# Minibinder substitutions against shikimate kinase

The target is shikimate kinase from Phycisphaerales.

Target sequence: MTARRPHLLLIGLRGSGKSTAGRRLAERAREAFTDLDREVLSHLRCTTVAEVWETLGEPAFRRAETEVLGTLLAGHPGIIALGGGTPTAPGAADLISEARASGRVRVVYLRCQPNELAARLRGAVGPDRPPLLGTDALTEMEEVFNRRDGLYQRLADVVIEGMASIEETVDGVERAWSGGQ

Starting binder: MEEESEYEVLRRVLRRYRRAYRRAGGDEEDLRRFEQSVIERRLDMGGEVFPFFIERLEAKIRELES

Predicted complex (target, then binder):
């Protein structure tokens, strides 16, 4: 019998670098990368979040998050980046915890301070992501961080804090995936 | 009476914003992008910033209606 790598599950807030690090690592490791939110849209046969909102509503989106995650974790191992809110979807935290306890998933929390997350989100402002009403991004991010940080830490096998570069982040995530730190 | 969920409140307030924005003669493409941005933030971040979002949206509606 040959030991297989578990799924690698990346969690954290928007702006933490989950998709970038996950995609880079998947390329390096020759493994599949999945953006869960995109898979949820595909599952719901929608192309945009606005379509989901208008035709199905948020509760359907949340139920689909857990359903799609469950299907992925039952399948071929790969690298999965969760949306920031996915661990709070009904049943999602229990699903993650059970998969972690059974060795099917390795959970890595990319933990960033609110001020860095806010700066990254301001840098992402553009035609496709206009700022909301001139909202103070730091205040918004502090609120979300304070409510989510405990849950993310409880779910994670490894917490990766403070990142100097994308390359350092990818290296840290790879070590965590292999049973390190 | 059952308390209205955060989703139901946000949906109602976004419809109010849409009506006020259109009545003010706003650009339809800008409206679509704005609504998509609010929905994306809600779906990605959950309800943690809900009161902050609702307060800001209602202020914008009042500006459009004045």
């Amino acid at each position: 019998m040959t030991a297989r790598r578990p799924h690698l599950l990346l969690i954290g807030l928007r702006g933490s670098g989950k998709s970038t690090a996950g995609r880079r690592l998947a390329e390096r490791a020759r493994e599949a990368f999945t953006d869960l939110d995109r898979e949820v849209l595909s599952h719901l046969r929608c192309t945009t979040v606005a379509e989901v909102w208008e035709t199905l509503g948020e509760p359907a989106f949340r139920r689909a998050e857990t359903e799609v995650l469950g299907t992925l974790l039952a399948g071929h191992p790969g690298i999965i980046a969760l949306g920031g809110g996915t661990p709070t979807a009904p049943g999602a935290a229990d699903l993650i915890s059970e998969a972690r306890a059974s060795g099917r998933v390795r959970v890595v929390y990319l933990r960033c301070q609110p001020n860095e997350l806010a700066a990254r989100l301001r840098g992402a402002v553009g035609p496709d992501r206009p700022p909301l009403l001139g909202t103070d991004a730091l205040t918004e991010m502090e609120e979300v961080f304070n409510r989510r940080d405990g849950l993310y830490q409880r779910l994670a096998d490894v917490v990766i804090e403070g990142m100097a570069s994308i390359e350092e982040t990818v290296d840290g995530v790879e070590r965590a995936w292999s049973g390190g730190q | 009476m059952e308390e209205e969920s955060e989703y139901e409140v946000l949906r109602r307030v976004l419809r109010r914003y849409r009506r006020a924005y259109r009545r003010a003669g706003g650009d339809e493409e800008d409206l679509r992008r704005f609504e998509q941005s609010v929905i994306e933030r809600r779906l990605d971040m959950g309800g943690e910033v809900f009161p902050f979002f609702i307060e800001r949206l209602e202020a914008k509606i009042r500006e459009l209606e004045s």

Every structure and outcome here is a computer prediction, and none is an experimental measurement.

## Step 1: p.Arg18His

Arg18, in the binder's first helix, forms a salt bridge with target Glu54. Histidine here underperforms the starting design in silico, so arginine stays. The variant cannot be placed reliably on the target. Shorter and mostly uncharged, histidine is probably a poor partner for the glutamate.

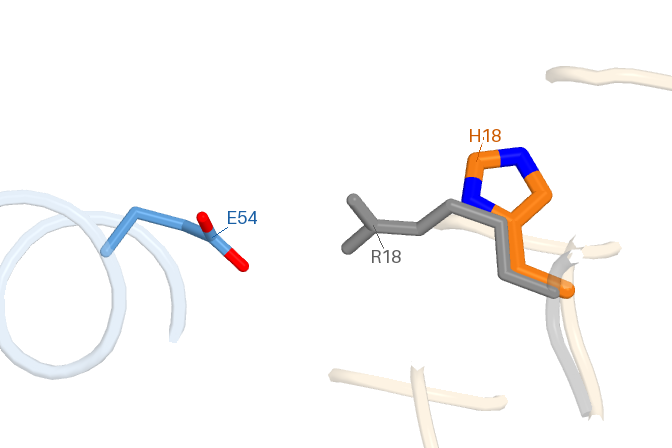
p.Arg18His near target Glu54, overlaid on the earlier pose, with the old side chain gray, the new one orange and target residues blue. The close-ups each come from a single predicted structure, whose polar contacts are dashed; only those that persist from model to model count as bonds in the text.

## Step 2: p.Leu43Val

Leu43, in the binder's second helix, lies against target Val49, Glu58 and Phe61, and its backbone hydrogen-bonds to Arg62. Valine scores about level with the starting design and is not kept. The binder docks differently, with Val43 meeting target Met141 and Val144, so the tie says little about valine's fit in the original site.

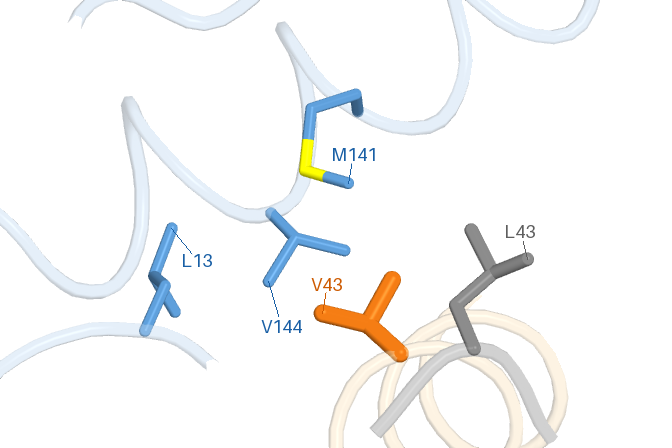
p.Leu43Val with target Leu13, Met141 and Val144, the old binder overlaid on the new pose.

## Step 3: p.Gln36Glu

Gln36, in binder helix 2, only grazes target Val49. Glutamate is predicted to strengthen binding, and this variant becomes the best design so far. Glu36 brushes target Thr48, Val49 and Ala50, contacts too faint to explain the gain. Its negative charge may suit the exposed backbone NH groups where the target helix begins.

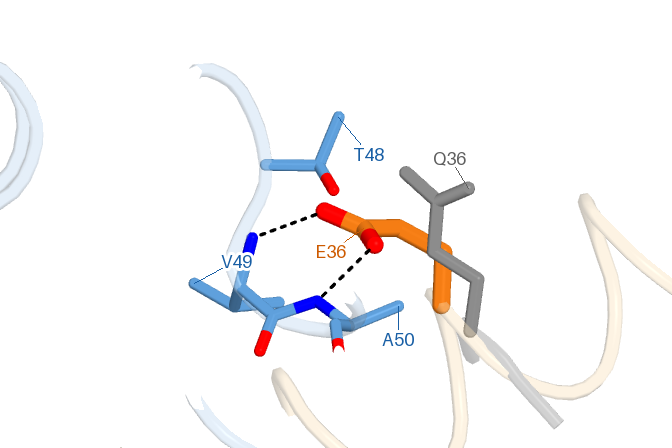
p.Gln36Glu beside target Thr48, Val49 and Ala50.

## Step 4: p.Leu10Phe

Leu10, in binder helix 1, rests against target Trp53. Phenylalanine is computed to be unfavorable and is dropped. It touches the same tryptophan, so the contacts offer no clear explanation, though the larger, stiffer ring may fit less well.

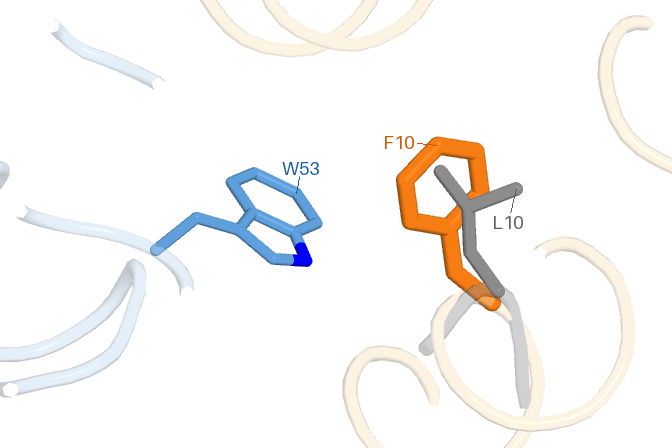
p.Leu10Phe beside target Trp53.

## Step 5: p.Tyr7His

Tyr7, in binder helix 1, covers target Trp53, Gly57, Glu58 and Pro59 and hydrogen-bonds to the Trp53 backbone. The histidine variant scores below the best design so far, and tyrosine remains. His7 loses Pro59 and bonds to the Glu58 backbone instead, while binder Val49 picks up target Glu143. The smaller, more polar ring probably covers this patch less effectively.

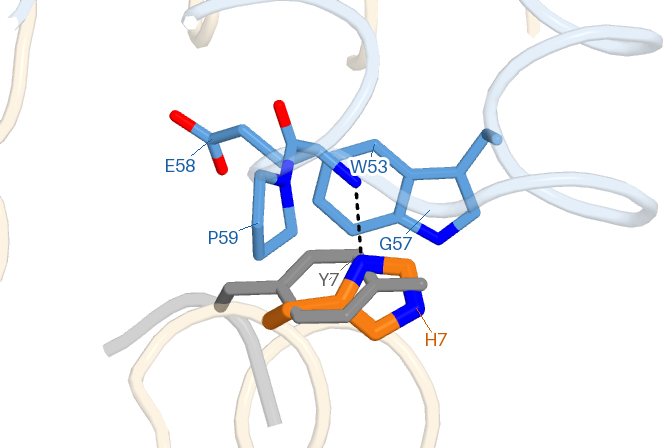
p.Tyr7His with target Trp53, Gly57, Glu58 and Pro59.

## Step 6: p.Met45Ile

Met45, in binder helix 2, touches target Val144 and hydrogen-bonds through its backbone to Arg148. Isoleucine is predicted to be harmless, but brings no clear gain and is not adopted. Both interactions survive, suggesting that neither needs methionine specifically. Elsewhere, binder Asp44 gains a salt bridge with target Arg14.

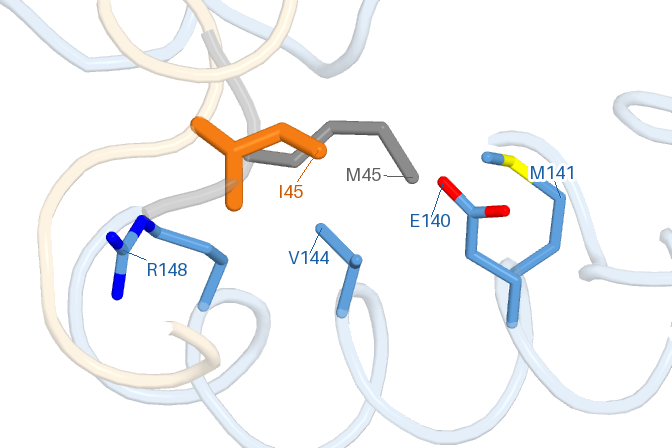
p.Met45Ile with target Glu140, Met141, Val144 and Arg148.

## Step 7: p.Ser37Asp

Ser37, in binder helix 2, has no consistent contact with the target. With aspartate, the variant outperforms the best design so far in silico and replaces it. The binder's Asp37 forms a salt bridge with target Arg14 and touches Leu132, while binder Val38 moves from Leu132 to Leu133. The benefit plausibly comes from a polar side chain long enough to reach these target loops.

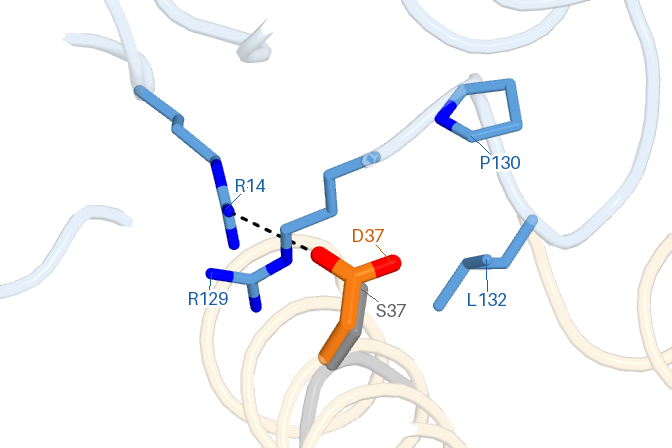
p.Ser37Asp with target Arg14, Arg129, Pro130 and Leu132.

## Step 8: p.Tyr7Glu/p.Arg11Met/p.Glu36Asp

Binder Tyr7 spans target Trp53 and Gly57 through Pro59. Binder Arg11, also in helix 1, touches Trp53 and hydrogen-bonds to the Glu54 backbone, while binder Glu36 meets target Val49. Together, the substitutions are predicted to weaken binding greatly, and all are discarded.

The pose shifts. Glu7 retains Trp53 and bonds to the Glu58 backbone but loses Gly57 and Pro59. Met11 touches Trp53 and Glu54 without the hydrogen bond, and Asp36 moves to target Thr48. Binder Phe34 and Val38 also leave target Leu133. Losing the tyrosine ring may contribute, but the effects cannot be separated.

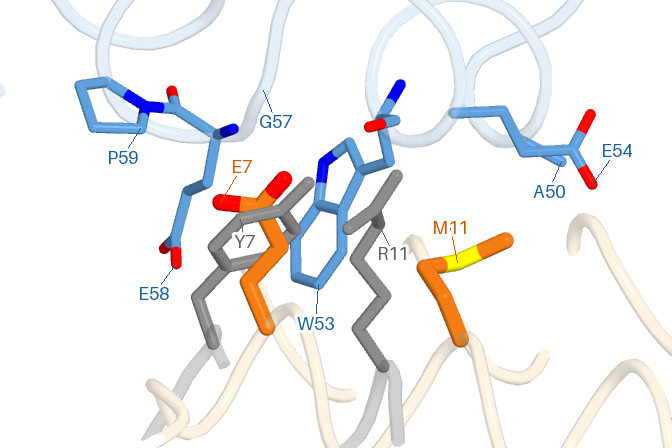
p.Tyr7Glu and p.Arg11Met with target Trp53, Glu54, Gly57, Glu58 and Pro59.

## Step 9: p.Arg33Thr/p.Val38Ile/p.Leu57Tyr

Binder Arg33 lies alongside target Arg129, while binder Val38, in helix 2, and Leu57, in helix 3, both contact target Leu133. The combination scores far below the best design so far and is set aside. No dependable binding arrangement emerges. Enlarging both residues around Leu133 could crowd that loop, although no single substitution can be blamed.

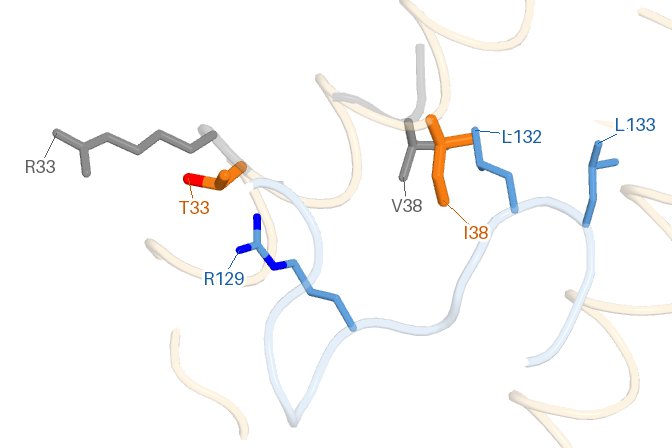
p.Arg33Thr and p.Val38Ile with target Arg129, Leu132 and Leu133.

## Step 10: p.Arg42Tyr

Arg42, in binder helix 2, leans on target Trp53 and forms a salt bridge with Glu58. Tyrosine is predicted to be harmful, so arginine is retained. Tyr42 touches both residues and hydrogen-bonds to Glu58, but binder Leu43 loses its contact with that glutamate. A neutral hydrogen bond apparently does not make up for the charge pair.

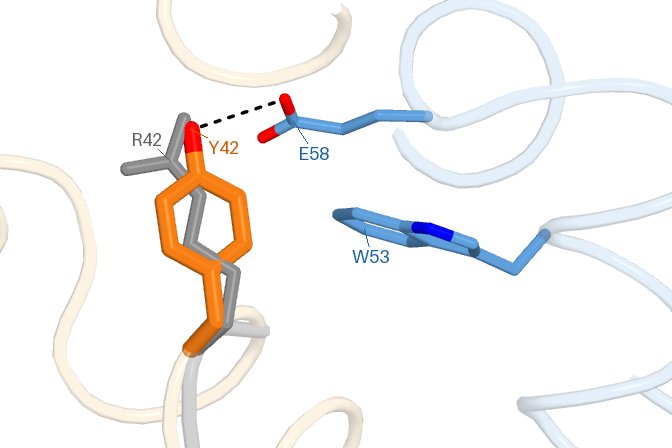
p.Arg42Tyr with target Trp53 and Glu58.

## Step 11: p.Arg33Gln

Binder Arg33 sits against target Arg129. Glutamine is computed to be roughly neutral and is not carried forward. Gln33 keeps the contact, which suggests that charge matters little here. The salt bridge from binder Asp37 to target Arg14 disappears without evident cost, so it may be dispensable.

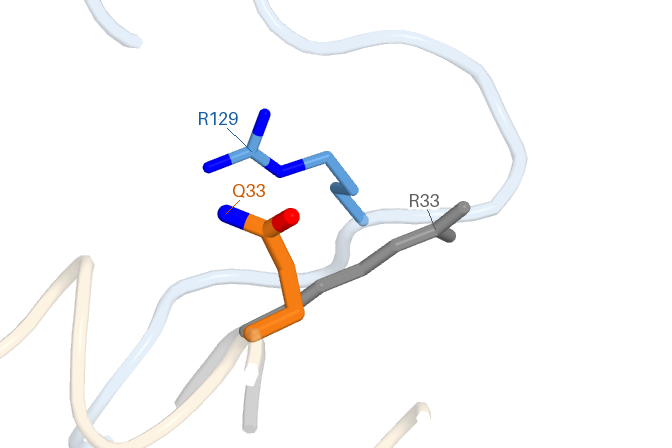
p.Arg33Gln beside target Arg129.

## Step 12: p.Tyr7Arg

Binder Tyr7 lies over target Trp53, Gly57, Glu58 and Pro59, hydrogen-bonding to the Trp53 backbone. Arginine underperforms in silico by a wide margin and is rejected. The binder's placement becomes uncertain. Taken with the histidine and glutamate variants, this suggests that the patch prefers a broad aromatic ring to a charged or smaller polar group.

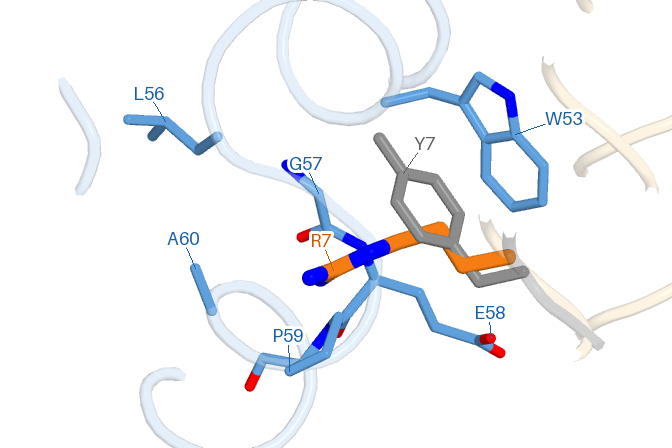
p.Tyr7Arg overlaid on the earlier pose, with target Trp53 and Leu56 through Ala60.

## Step 13: p.Glu48Asp

Glu48, in binder helix 3, runs along target Glu143, Val144 and Arg147. Aspartate is computed to be strongly unfavorable, and glutamate stays. Asp48 keeps Arg147, adding a hydrogen bond from its own backbone, and forms a salt bridge with Arg148, but it loses Glu143 and Val144. Binder Phe34 and Val38 part from target Leu133, and binder Arg41 nears the like-charged target Arg14. Glutamate's extra length probably helps seat the binder in a way that charge alone cannot.

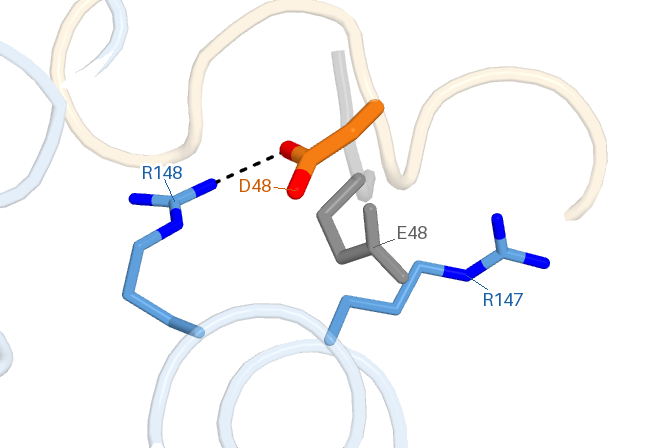
p.Glu48Asp with target Arg147 and Arg148, the old binder overlaid on the new pose.

## Step 14: p.Glu36Pro

Binder Glu36 contacts target Val49. Proline scores far below the best design so far and is not kept. The prediction yields no trustworthy docking. Proline lacks a backbone NH and probably distorts helix 2, which supplies much of the interface.

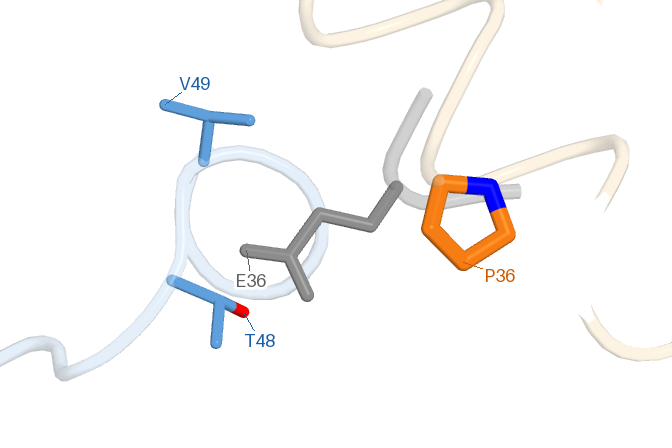
p.Glu36Pro beside target Thr48 and Val49.

## Step 15: p.Asp37Gln/p.Met45Asn/p.Phe53Leu

Binder Asp37 pairs with target Arg14 and touches Leu132. Binder Met45 meets target Glu140, Met141 and Val144 and bonds through its backbone to Arg148, while binder Phe53, in helix 3, contacts target Leu133. The set is predicted to be helpful, and all three substitutions are kept.

Gln37 retains Leu132 but not the salt bridge, Asn45 retains Val144 and the Arg148 bond, and Leu53 still meets Leu133. Binder Asp44 now pairs with target Arg14, although it also nears the like-charged target Asp37 and loses its bond to the Gly84 backbone. These mixed changes do not clearly explain the gain, and no one substitution can take the credit.

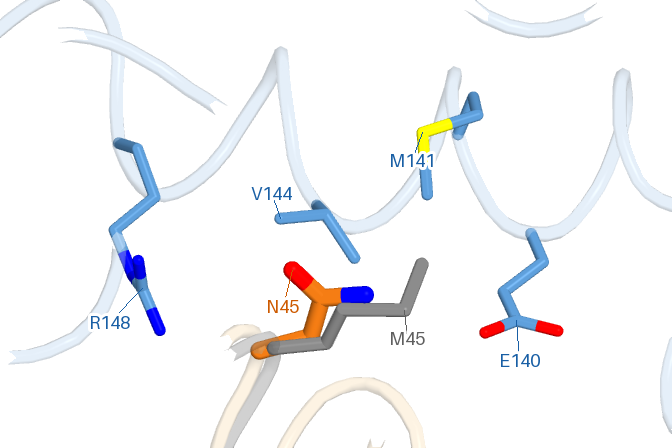
p.Met45Asn with target Glu140, Met141, Val144 and Arg148.

## The final design

The step 15 variant is the best overall and scores far above the start, with a confidently predicted interface. It carries p.Gln36Glu/p.Ser37Gln/p.Met45Asn/p.Phe53Leu.

Final sequence: MEEESEYEVLRRVLRRYRRAYRRAGGDEEDLRRFEEQVIERRLDNGGEVFPFLIERLEAKIRELES

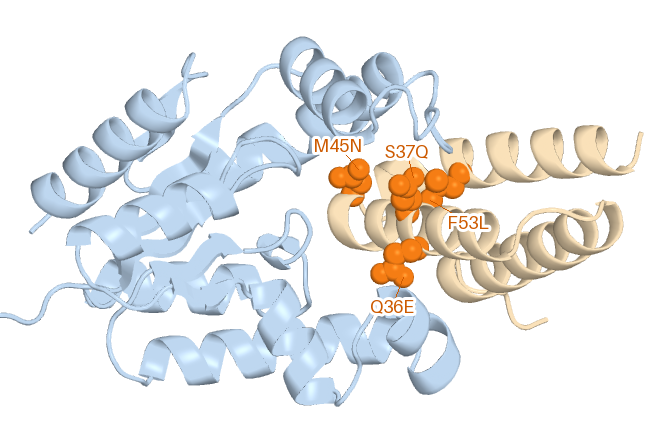
The final complex, with the target pale blue, the binder pale orange and side chains that differ from the start as orange spheres.

## What this target wants from a binder

Around target Trp53, the predictions favor tyrosine at binder position 7, leucine at 10, and arginines at 18 and 42 to pair with target Glu54 and Glu58. They also favor glutamate at binder position 36, which in the final model hydrogen-bonds to the backbone of target Val49 and Ala50. Binder Ile39 and Leu43 add hydrophobic contact nearby.

Target Leu132 and Leu133 are met by the binder's hydrophobic Phe34, Val38 and Leu53, and by a polar residue at 37 that reaches farther than serine. Binder Glu40 and Asp44 complement target Arg14, and binder Arg41 complements target Glu140, though these three are never varied. Binder position 48 prefers glutamate's length along target Glu143, Val144 and Arg147, while positions 33 and 45 appear more tolerant.

The predictions argue against replacing the binder's Tyr7, Arg18 or Arg42, enlarging Leu10, shortening Glu48 or putting proline at 36. Added bulk around target Leu133 is suspect, but only on the evidence of a combined change.